Shaping a two-helix minibinder against a bacterial glutathione peroxidase

The target is a glutathione peroxidase from an Actinomycetes bacterium, a member of an enzyme family known for reducing peroxides.

Target sequence, which may represent one domain of the protein: MSIPNVELTMLNGSKANFADFAGKAILVVNVASRCGLTPQYEALEALQKKYGARGFTVLGVPSGQFMQELKANDDIAEYCSTTWGVTFPMTEKTPVNGRGRHALYKELVKTKDSMGLAGPIMWNFEKFLVLPNGKIHRFRPQTQPDAPEIVALIEANLAS

The binder is a 64-residue miniprotein that starts as: MKLTKEHKRMGKFPEEQIKNFKRMLKQKLKEGSDEETIKAIKQIIKIFKYFRKKFKKYFKKILQ

In silico complex, binder last:
Amino acid sequence: MSIPNVELTMLNGSKANFADFAGKAILVVNVASRCGLTPQYEALEALQKKYGARGFTVLGVPSGQFMQELKANDDIAEYCSTTWGVTFPMTEKTPVNGRGRHALYKELVKTKDSMGLAGPIMWNFEKFLVLPNGKIHRFRPQTQPDAPEIVALIEANLAS
Amino acid sequence: MKLTKEHKRMGKFPEEQIKNFKRMLKQKLKEGSDEETIKAIKQIIKIFKYFRKKFKKYFKKILQ
Repeated sequence: MSIPNVELTMLNGSKANFADFAGKAILVVNVASRCGLTPQYEALEALQKKYGARGFTVLGVPSGQFMQELKANDDIAEYCSTTWGVTFPMTEKTPVNGRGRHALYKELVKTKDSMGLAGPIMWNFEKFLVLPNGKIHRFRPQTQPDAPEIVALIEANLAS
Repeated sequence: MKLTKEHKRMGKFPEEQIKNFKRMLKQKLKEGSDEETIKAIKQIIKIFKYFRKKFKKYFKKILQ
């Protein structure tokens, strides 16, 4: 299975493609600055620091669709860097549900979680771990980024 | 068979959010908020009702 070939616009305005992450384990997480789950940013950054040089990355995707994100991309960038010290890549503010959702999320939402449930993004901080072989694992918002199952999958899929 | 702590947390979250967003919807309607805001809140409620139903079905299955 191939990694989706979809265009991304990064939080700083630069253009990228999701396929640029090919060969890495990629933890894709939709986020929001005003959410009660923002302490998860700390665990996400810890994963980035621990595994980032070893074929892993977090990809943060801000979304306003749960009404808990800042309006401007510059404000989101400032919040993430100053409050949580985020160094992992972040996209621009992006729709993740509904008819206008980003093409990446059109593909991601086909993934079933451990209950066998696919479908729309439930809340902020929903996680998709995209492995180098193209397999995708889906974790619902309350699952911590450093949950043992996630860490085990990351470690099993690092570049040597 | 019993539900785990994580299952119980998962089961409560959609219900809590439905209550929160219904309260928000009521307030936004009283304020005369624009149609786009009202539609967004209604969509969030719809998503959580979907997950409430799916989680209830899943939990019923694992308790059998």

The site is made almost entirely of loops. It includes the target's Phe66 and Met67, a stretch from Met115 to Trp123, and a neighboring patch around Arg140. All structures and binding effects here are model predictions, not experimental measurements.

In each round, a script mutates the parent, meaning the best design so far, and the variant is compared with it. Mutations are always in the binder.

1. Q: What does Phe51Met do? A: Phe51, in the binder's second helix, rests against the target's Pro120, Met122 and Arg140. Methionine here is predicted to diminish binding sharply, and the parent stays. The variant has no reliable bound pose. Methionine is still hydrophobic, so the likely loss is the broad, rigid ring that spans these residues.

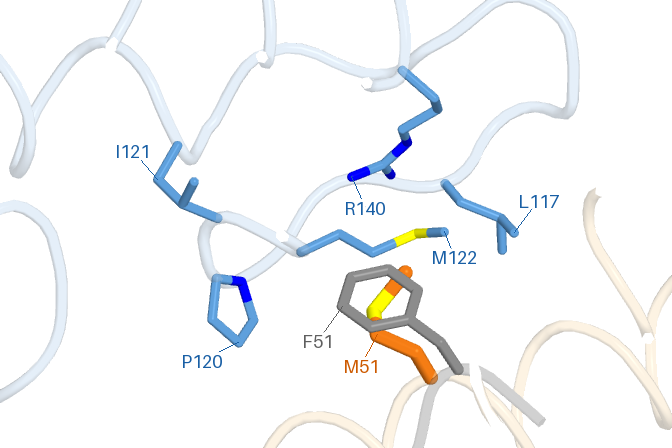
Phe51Met near the target's Pro120, Met122 and Arg140, with the old side chain gray, the new one orange and target residues blue. Each close-up shows one of several predicted models, with close polar atoms joined by dashes; the description keeps to bonds found in a majority of the models.

2. Q: How does Phe48Tyr fare? A: Phe48, one turn earlier in the same helix, packs against the target's Trp123. The variant is inferior by the score and is dropped. Tyr48 touches the target's Met122 and hydrogen-bonds to its backbone, and the binder's Ile47 picks up Pro120. However, position 48 leaves Trp123, and the binder's Ile44 loses the target's Phe66 and Met67. Fitting in a hydroxyl on a rigid ring may shift the helix at the expense of that packing.

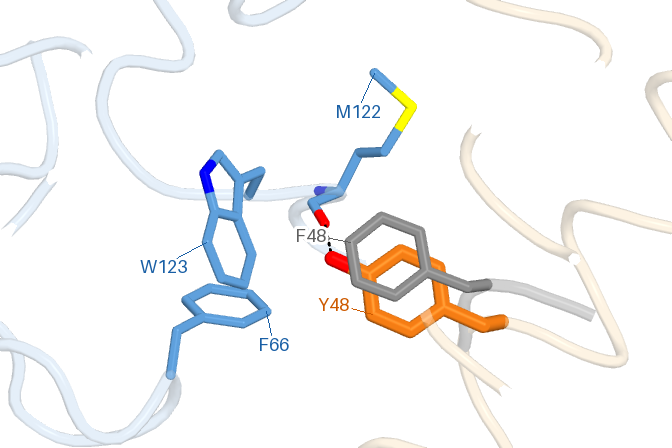
Phe48Tyr beside the target's Phe66, Met122 and Trp123.

3. Q: What comes of Glu6Gln? A: Glu6, early in the first helix, has no lasting contact with the target. The score is essentially unchanged, so the parent is kept. Gln6 only grazes the target's Thr143, which suggests that removing a charge this far out matters little.

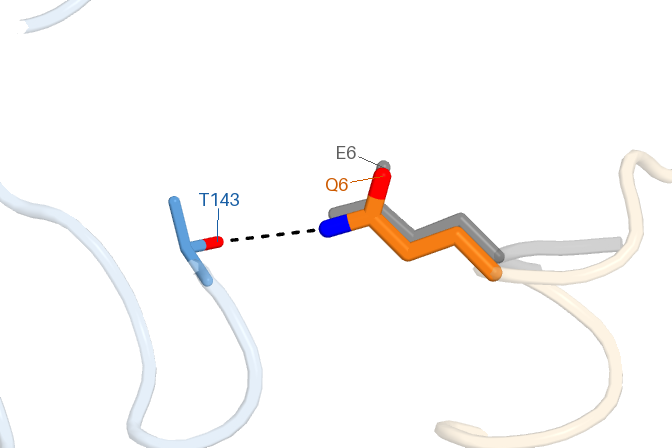
Glu6Gln next to the target's Thr143.

4. Q: What about Glu6Arg + Tyr50Gln? A: Glu6 has no regular partner, while Tyr50 in the second helix lies against the target's Pro120. The pair is far inferior by the score and is discarded. The model cannot place this binder with confidence. Aromatic rings stack well on proline, so losing Tyr50 is a plausible cause, but the charge reversal at position 6 could also contribute.

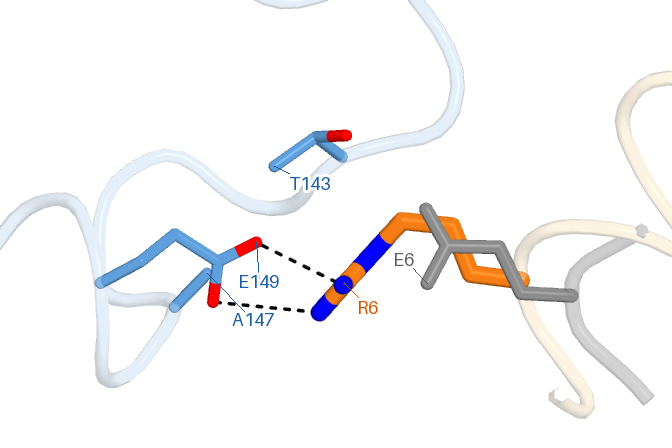
Glu6Arg with the target's Thr143, Ala147 and Glu149.

5. Q: What happens with Phe51Tyr? A: The parent's Phe51 contacts the target's Pro120, Met122 and Arg140. Tyrosine is predicted to boost binding, and this variant becomes the parent. Tyr51 keeps all that packing and adds hydrogen bonds to Arg140 and to the backbone of Ala118 and Pro120. The binder's Ile47 also gains contact with Pro120. Loops often leave backbone groups available for hydrogen bonding, and the hydroxyl seems well placed to reach them without disturbing the ring.

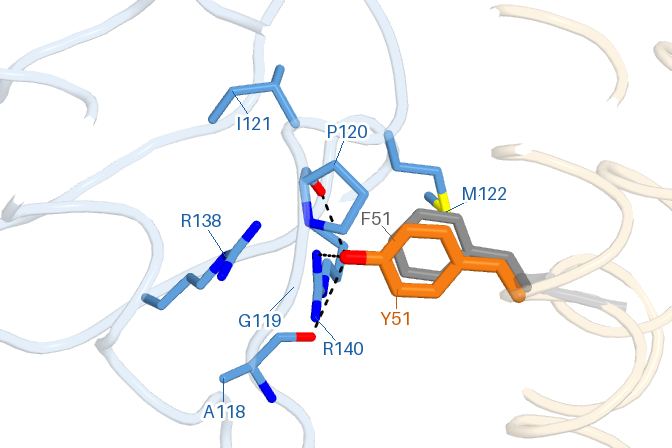
Phe51Tyr among the target's Ala118, Pro120, Met122, Arg138 and Arg140.

6. Q: Where does Ile47Asn + Phe48Tyr lead? A: In the new parent, Ile47 touches the target's Asn97 and Pro120, and Phe48 touches Met122 and Trp123. Together the mutations are predicted to diminish binding, and neither is kept. Asn47 holds Pro120 but loses Asn97. Tyr48 again bonds to the Met122 backbone while leaving Trp123, and the binder's Ile44 again slips off Met67. The echo of round 2 points toward Tyr48, though the share due to Asn47 is unknown.

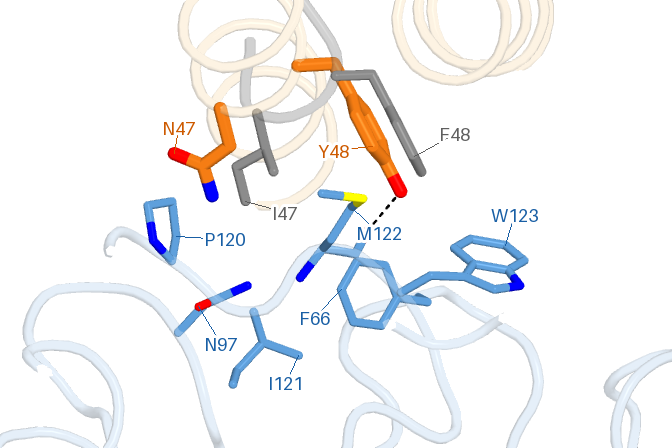
Ile47Asn + Phe48Tyr near the target's Asn97, Pro120, Met122 and Trp123.

7. Q: What is the effect of Tyr51Leu? A: Tyr51 packs against the target's Pro120, Met122 and Arg140 and hydrogen-bonds to both Arg140 and the loop backbone. Leucine is far inferior by the score, so tyrosine stays. No dependable pose emerges. Leucine has neither ring nor hydroxyl, and as with methionine, hydrophobicity alone appears insufficient.

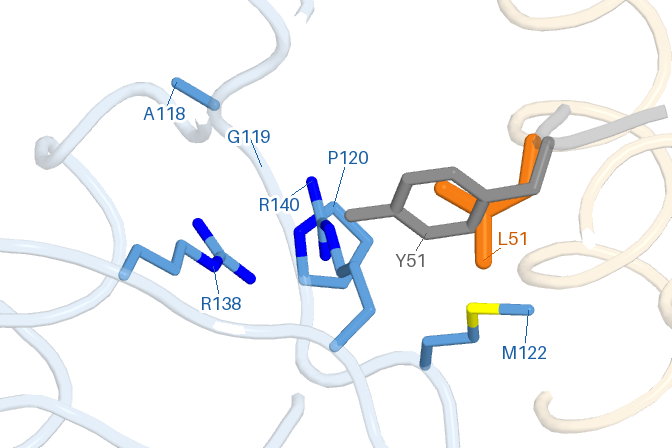
Tyr51Leu with the target's Ala118, Pro120, Met122 and Arg140.

8. Q: How does Phe13Leu compare with the parent? A: Phe13, in the first helix, sits against the target's Trp123. The model predicts greatly diminished binding, and the mutation is dropped. Leu13 loses Trp123 and only brushes Met122, although the binder's Met10 gains contact with Arg140. The smaller side chain probably cannot replace the meeting of two aromatic rings.

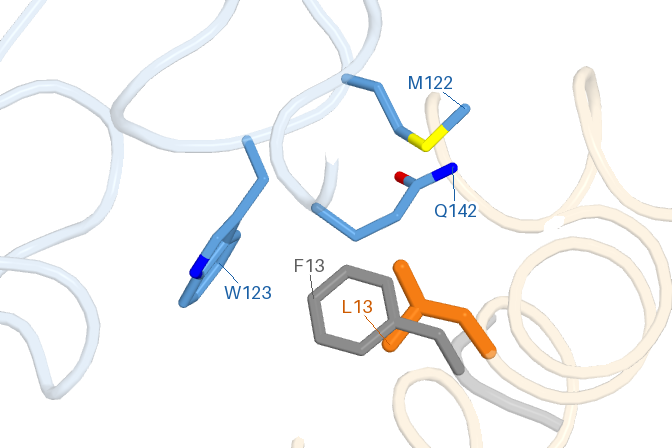
Phe13Leu beside the target's Met122, Trp123 and Gln142.

9. Q: And Phe21Thr? A: Phe21, farther along the first helix, also leans on the target's Trp123. By the score, threonine is inferior, and the parent stands. Thr21 makes no persistent contact. The binder's Phe13 gains Gln142, but its Ile41 and Ile44 both lose the target's Met67. These distant changes suggest that the large ring also helps seat the two helices on the target.

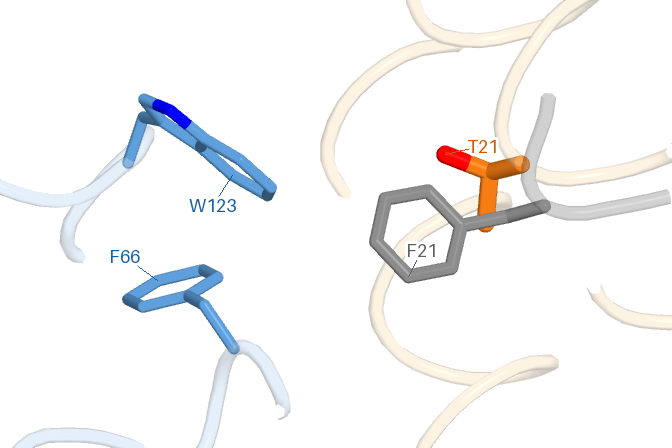
Phe21Thr near the target's Phe66 and Trp123.

10. Q: What does Gln17Lys bring? A: Gln17 lies between Phe13 and Phe21 on the same helical face and makes only glancing contact with the target's Trp123. Lysine is superior by the score and is carried forward. Lys17 packs properly against the tryptophan. Its long, flexible chain can probably lie along the indole ring, and its positive tip may interact favorably with the ring's electrons.

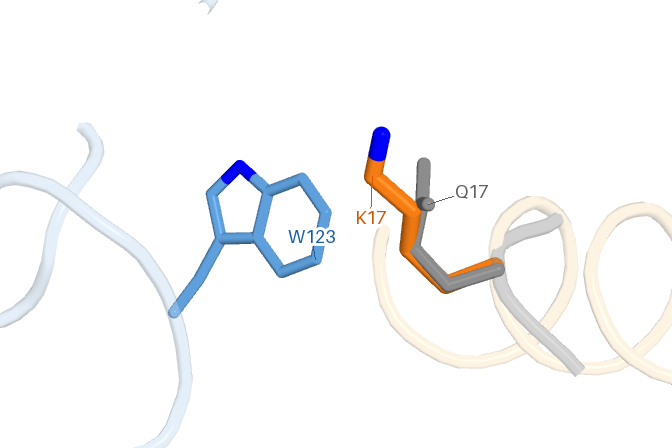
Gln17Lys next to the target's Trp123.

11. Q: How does Ala40Gln + Phe48Gln turn out? A: Ala40, in the second helix, makes no sustained contact, while Phe48 packs against the target's Met122 and Trp123. The combination is predicted to boost binding, and both mutations enter the parent. Gln40 reaches the target's Met67, Gln48 trades the ring's packing for a hydrogen bond to the Met122 backbone, and the binder's Phe13 gains Gln142. Unlike with Tyr48, Ile44 keeps its contacts, so a slimmer, flexible side chain may make that bond more comfortably. Neither mutation is tested alone, so the credit belongs to the pair.

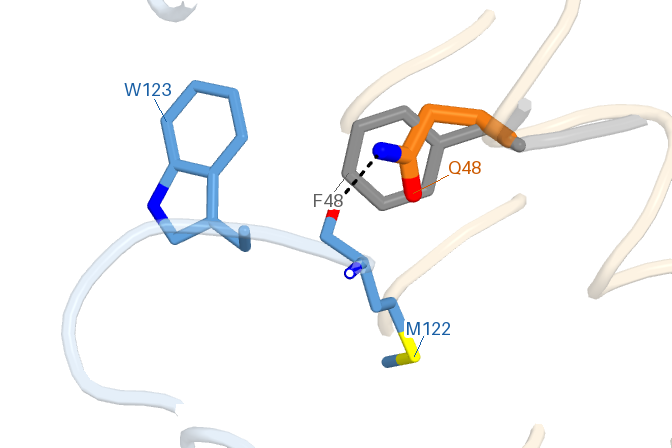
Phe48Gln beside the target's Met122 and Trp123.

12. Q: What follows from His7Glu + Lys39Asn? A: Neither His7 in the first helix nor Lys39 in the second holds a contact with the target. Predicted binding stays about level, and the parent is retained. The replacements do not engage the target either, which probably explains why the shift in charge has so little effect.

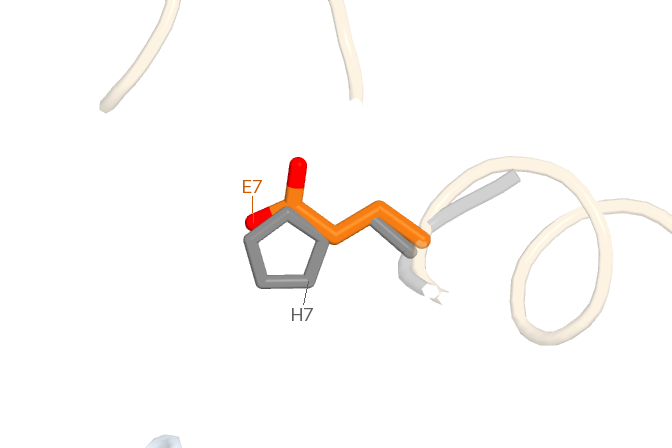
His7Glu, with no target residue close enough to be drawn.

13. Q: What does Lys17Tyr change? A: The parent's Lys17 lies against the target's Trp123. Tyrosine proves inferior by the score, so lysine remains. Tyr17 still packs against Trp123 and even adds a hydrogen bond to it, so the contacts do not explain the decline. Losing the positive charge, or fitting another stiff ring between Phe13 and Phe21, may be responsible.

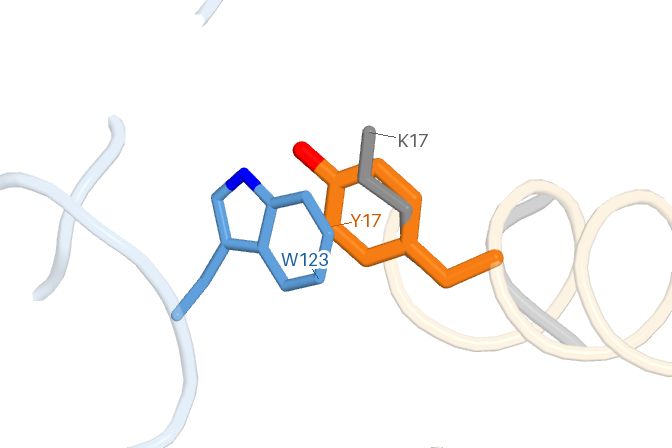
Lys17Tyr against the target's Trp123.

14. Q: What is the result of Gln40Phe + Tyr50Arg? A: Gln40 touches the target's Met67, and Tyr50 touches Pro120. This pair is predicted to diminish binding substantially and is set aside. Both new residues keep those partners, but the binder's Tyr51 stops packing against Pro120. As in round 4, removing Tyr50 accompanies a large drop, hinting that its ring helps position the helix on this loop. An effect of the bulky Phe40 cannot be excluded.

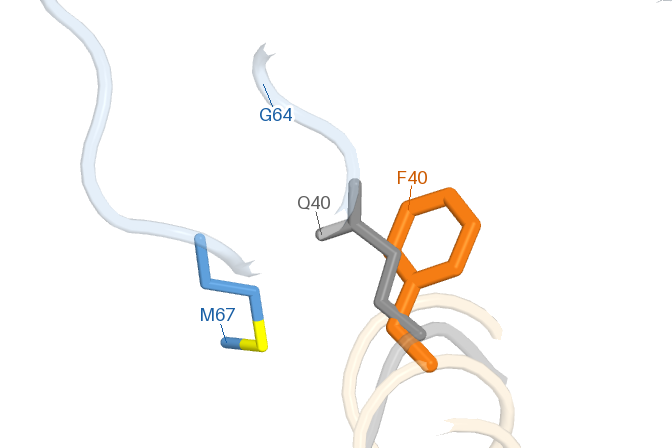
Gln40Phe near the target's Gly64 and Met67.

15. Q: How does Tyr51Val do? A: In this parent, Tyr51 has its earlier contacts plus a hydrogen bond to the target's Arg138. The valine variant is inferior by the score and is not adopted. Val51 touches only Met122, apparently being too short to span the site and lacking a group for the hydrogen bonds. The contacts do not show why the penalty is milder than with leucine, and the two are tested in different parents.

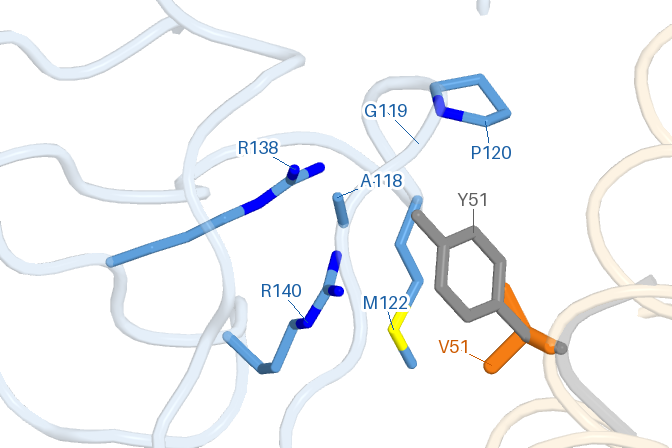
Tyr51Val among the target's Pro120, Met122, Arg138 and Arg140.

16. Q: What happens with Lys17Tyr + Tyr51Glu? A: Lys17 packs against the target's Trp123, and Tyr51 links the loop around Pro120 with Arg138 and Arg140. Predicted binding is severely diminished, and the parent is unchanged. The variant has no trustworthy pose. Lys17Tyr alone costs less, so Glu51 probably adds to the damage. Glutamate could in principle pair with the arginines, but it lacks the ring shared by the residues that do best here.

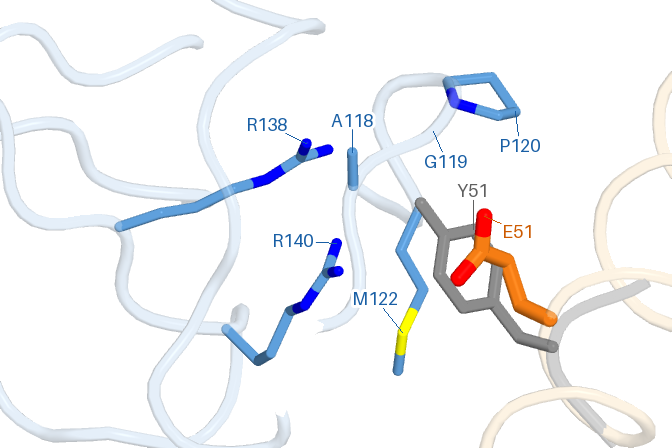
Tyr51Glu, overlaid on the parent's pose, with the target's Pro120, Met122, Arg138 and Arg140.

The best design overall comes from round 11 and carries Gln17Lys + Ala40Gln + Phe48Gln + Tyr51Tyr's parent mutation, Phe51Tyr. It is far superior to the start by the score, and its interface is predicted with confidence.

Its sequence: MKLTKEHKRMGKFPEEKIKNFKRMLKQKLKEGSDEETIKQIKQIIKIQKYYRKKFKKYFKKILQ

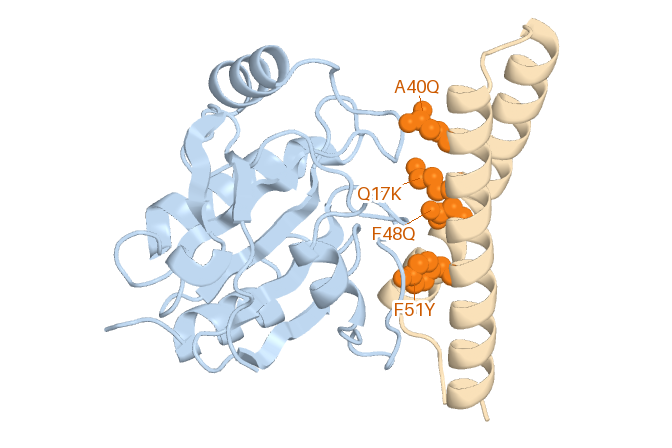
The final complex, with the target pale blue, the binder pale orange and side chains that differ from the start as orange spheres.

So what does this target want? The predictions favor an aromatic ring at binder position 51, ideally tyrosine, which covers the target's Pro120, Met122 and Arg140 while hydrogen-bonding to the loop backbone and the arginines. Around the target's Trp123, they favor the binder's Phe13 and Phe21 with a flexible lysine between them at 17. Glutamines at 40 and 48 are favored as a pair, reaching the target's Met67 and the Met122 backbone.

Keeping the binder's Tyr50 against Pro120 looks prudent, though it is only ever changed alongside another residue. The binder's Met24, Ile41 and Ile44 supply hydrophobic packing on the target's Met67, and its Met10, Phe55 and Tyr58 cover Met115, but none of these is tested by mutation. The changes tried at 6, 7 and 39 show no predicted benefit.

The predictions argue against nonaromatic residues at 51, smaller side chains at 13 and 21, and tyrosine at 17 or 48. An added hydrogen bond is no guarantee of a better score here, and it seems most useful when the surrounding packing survives.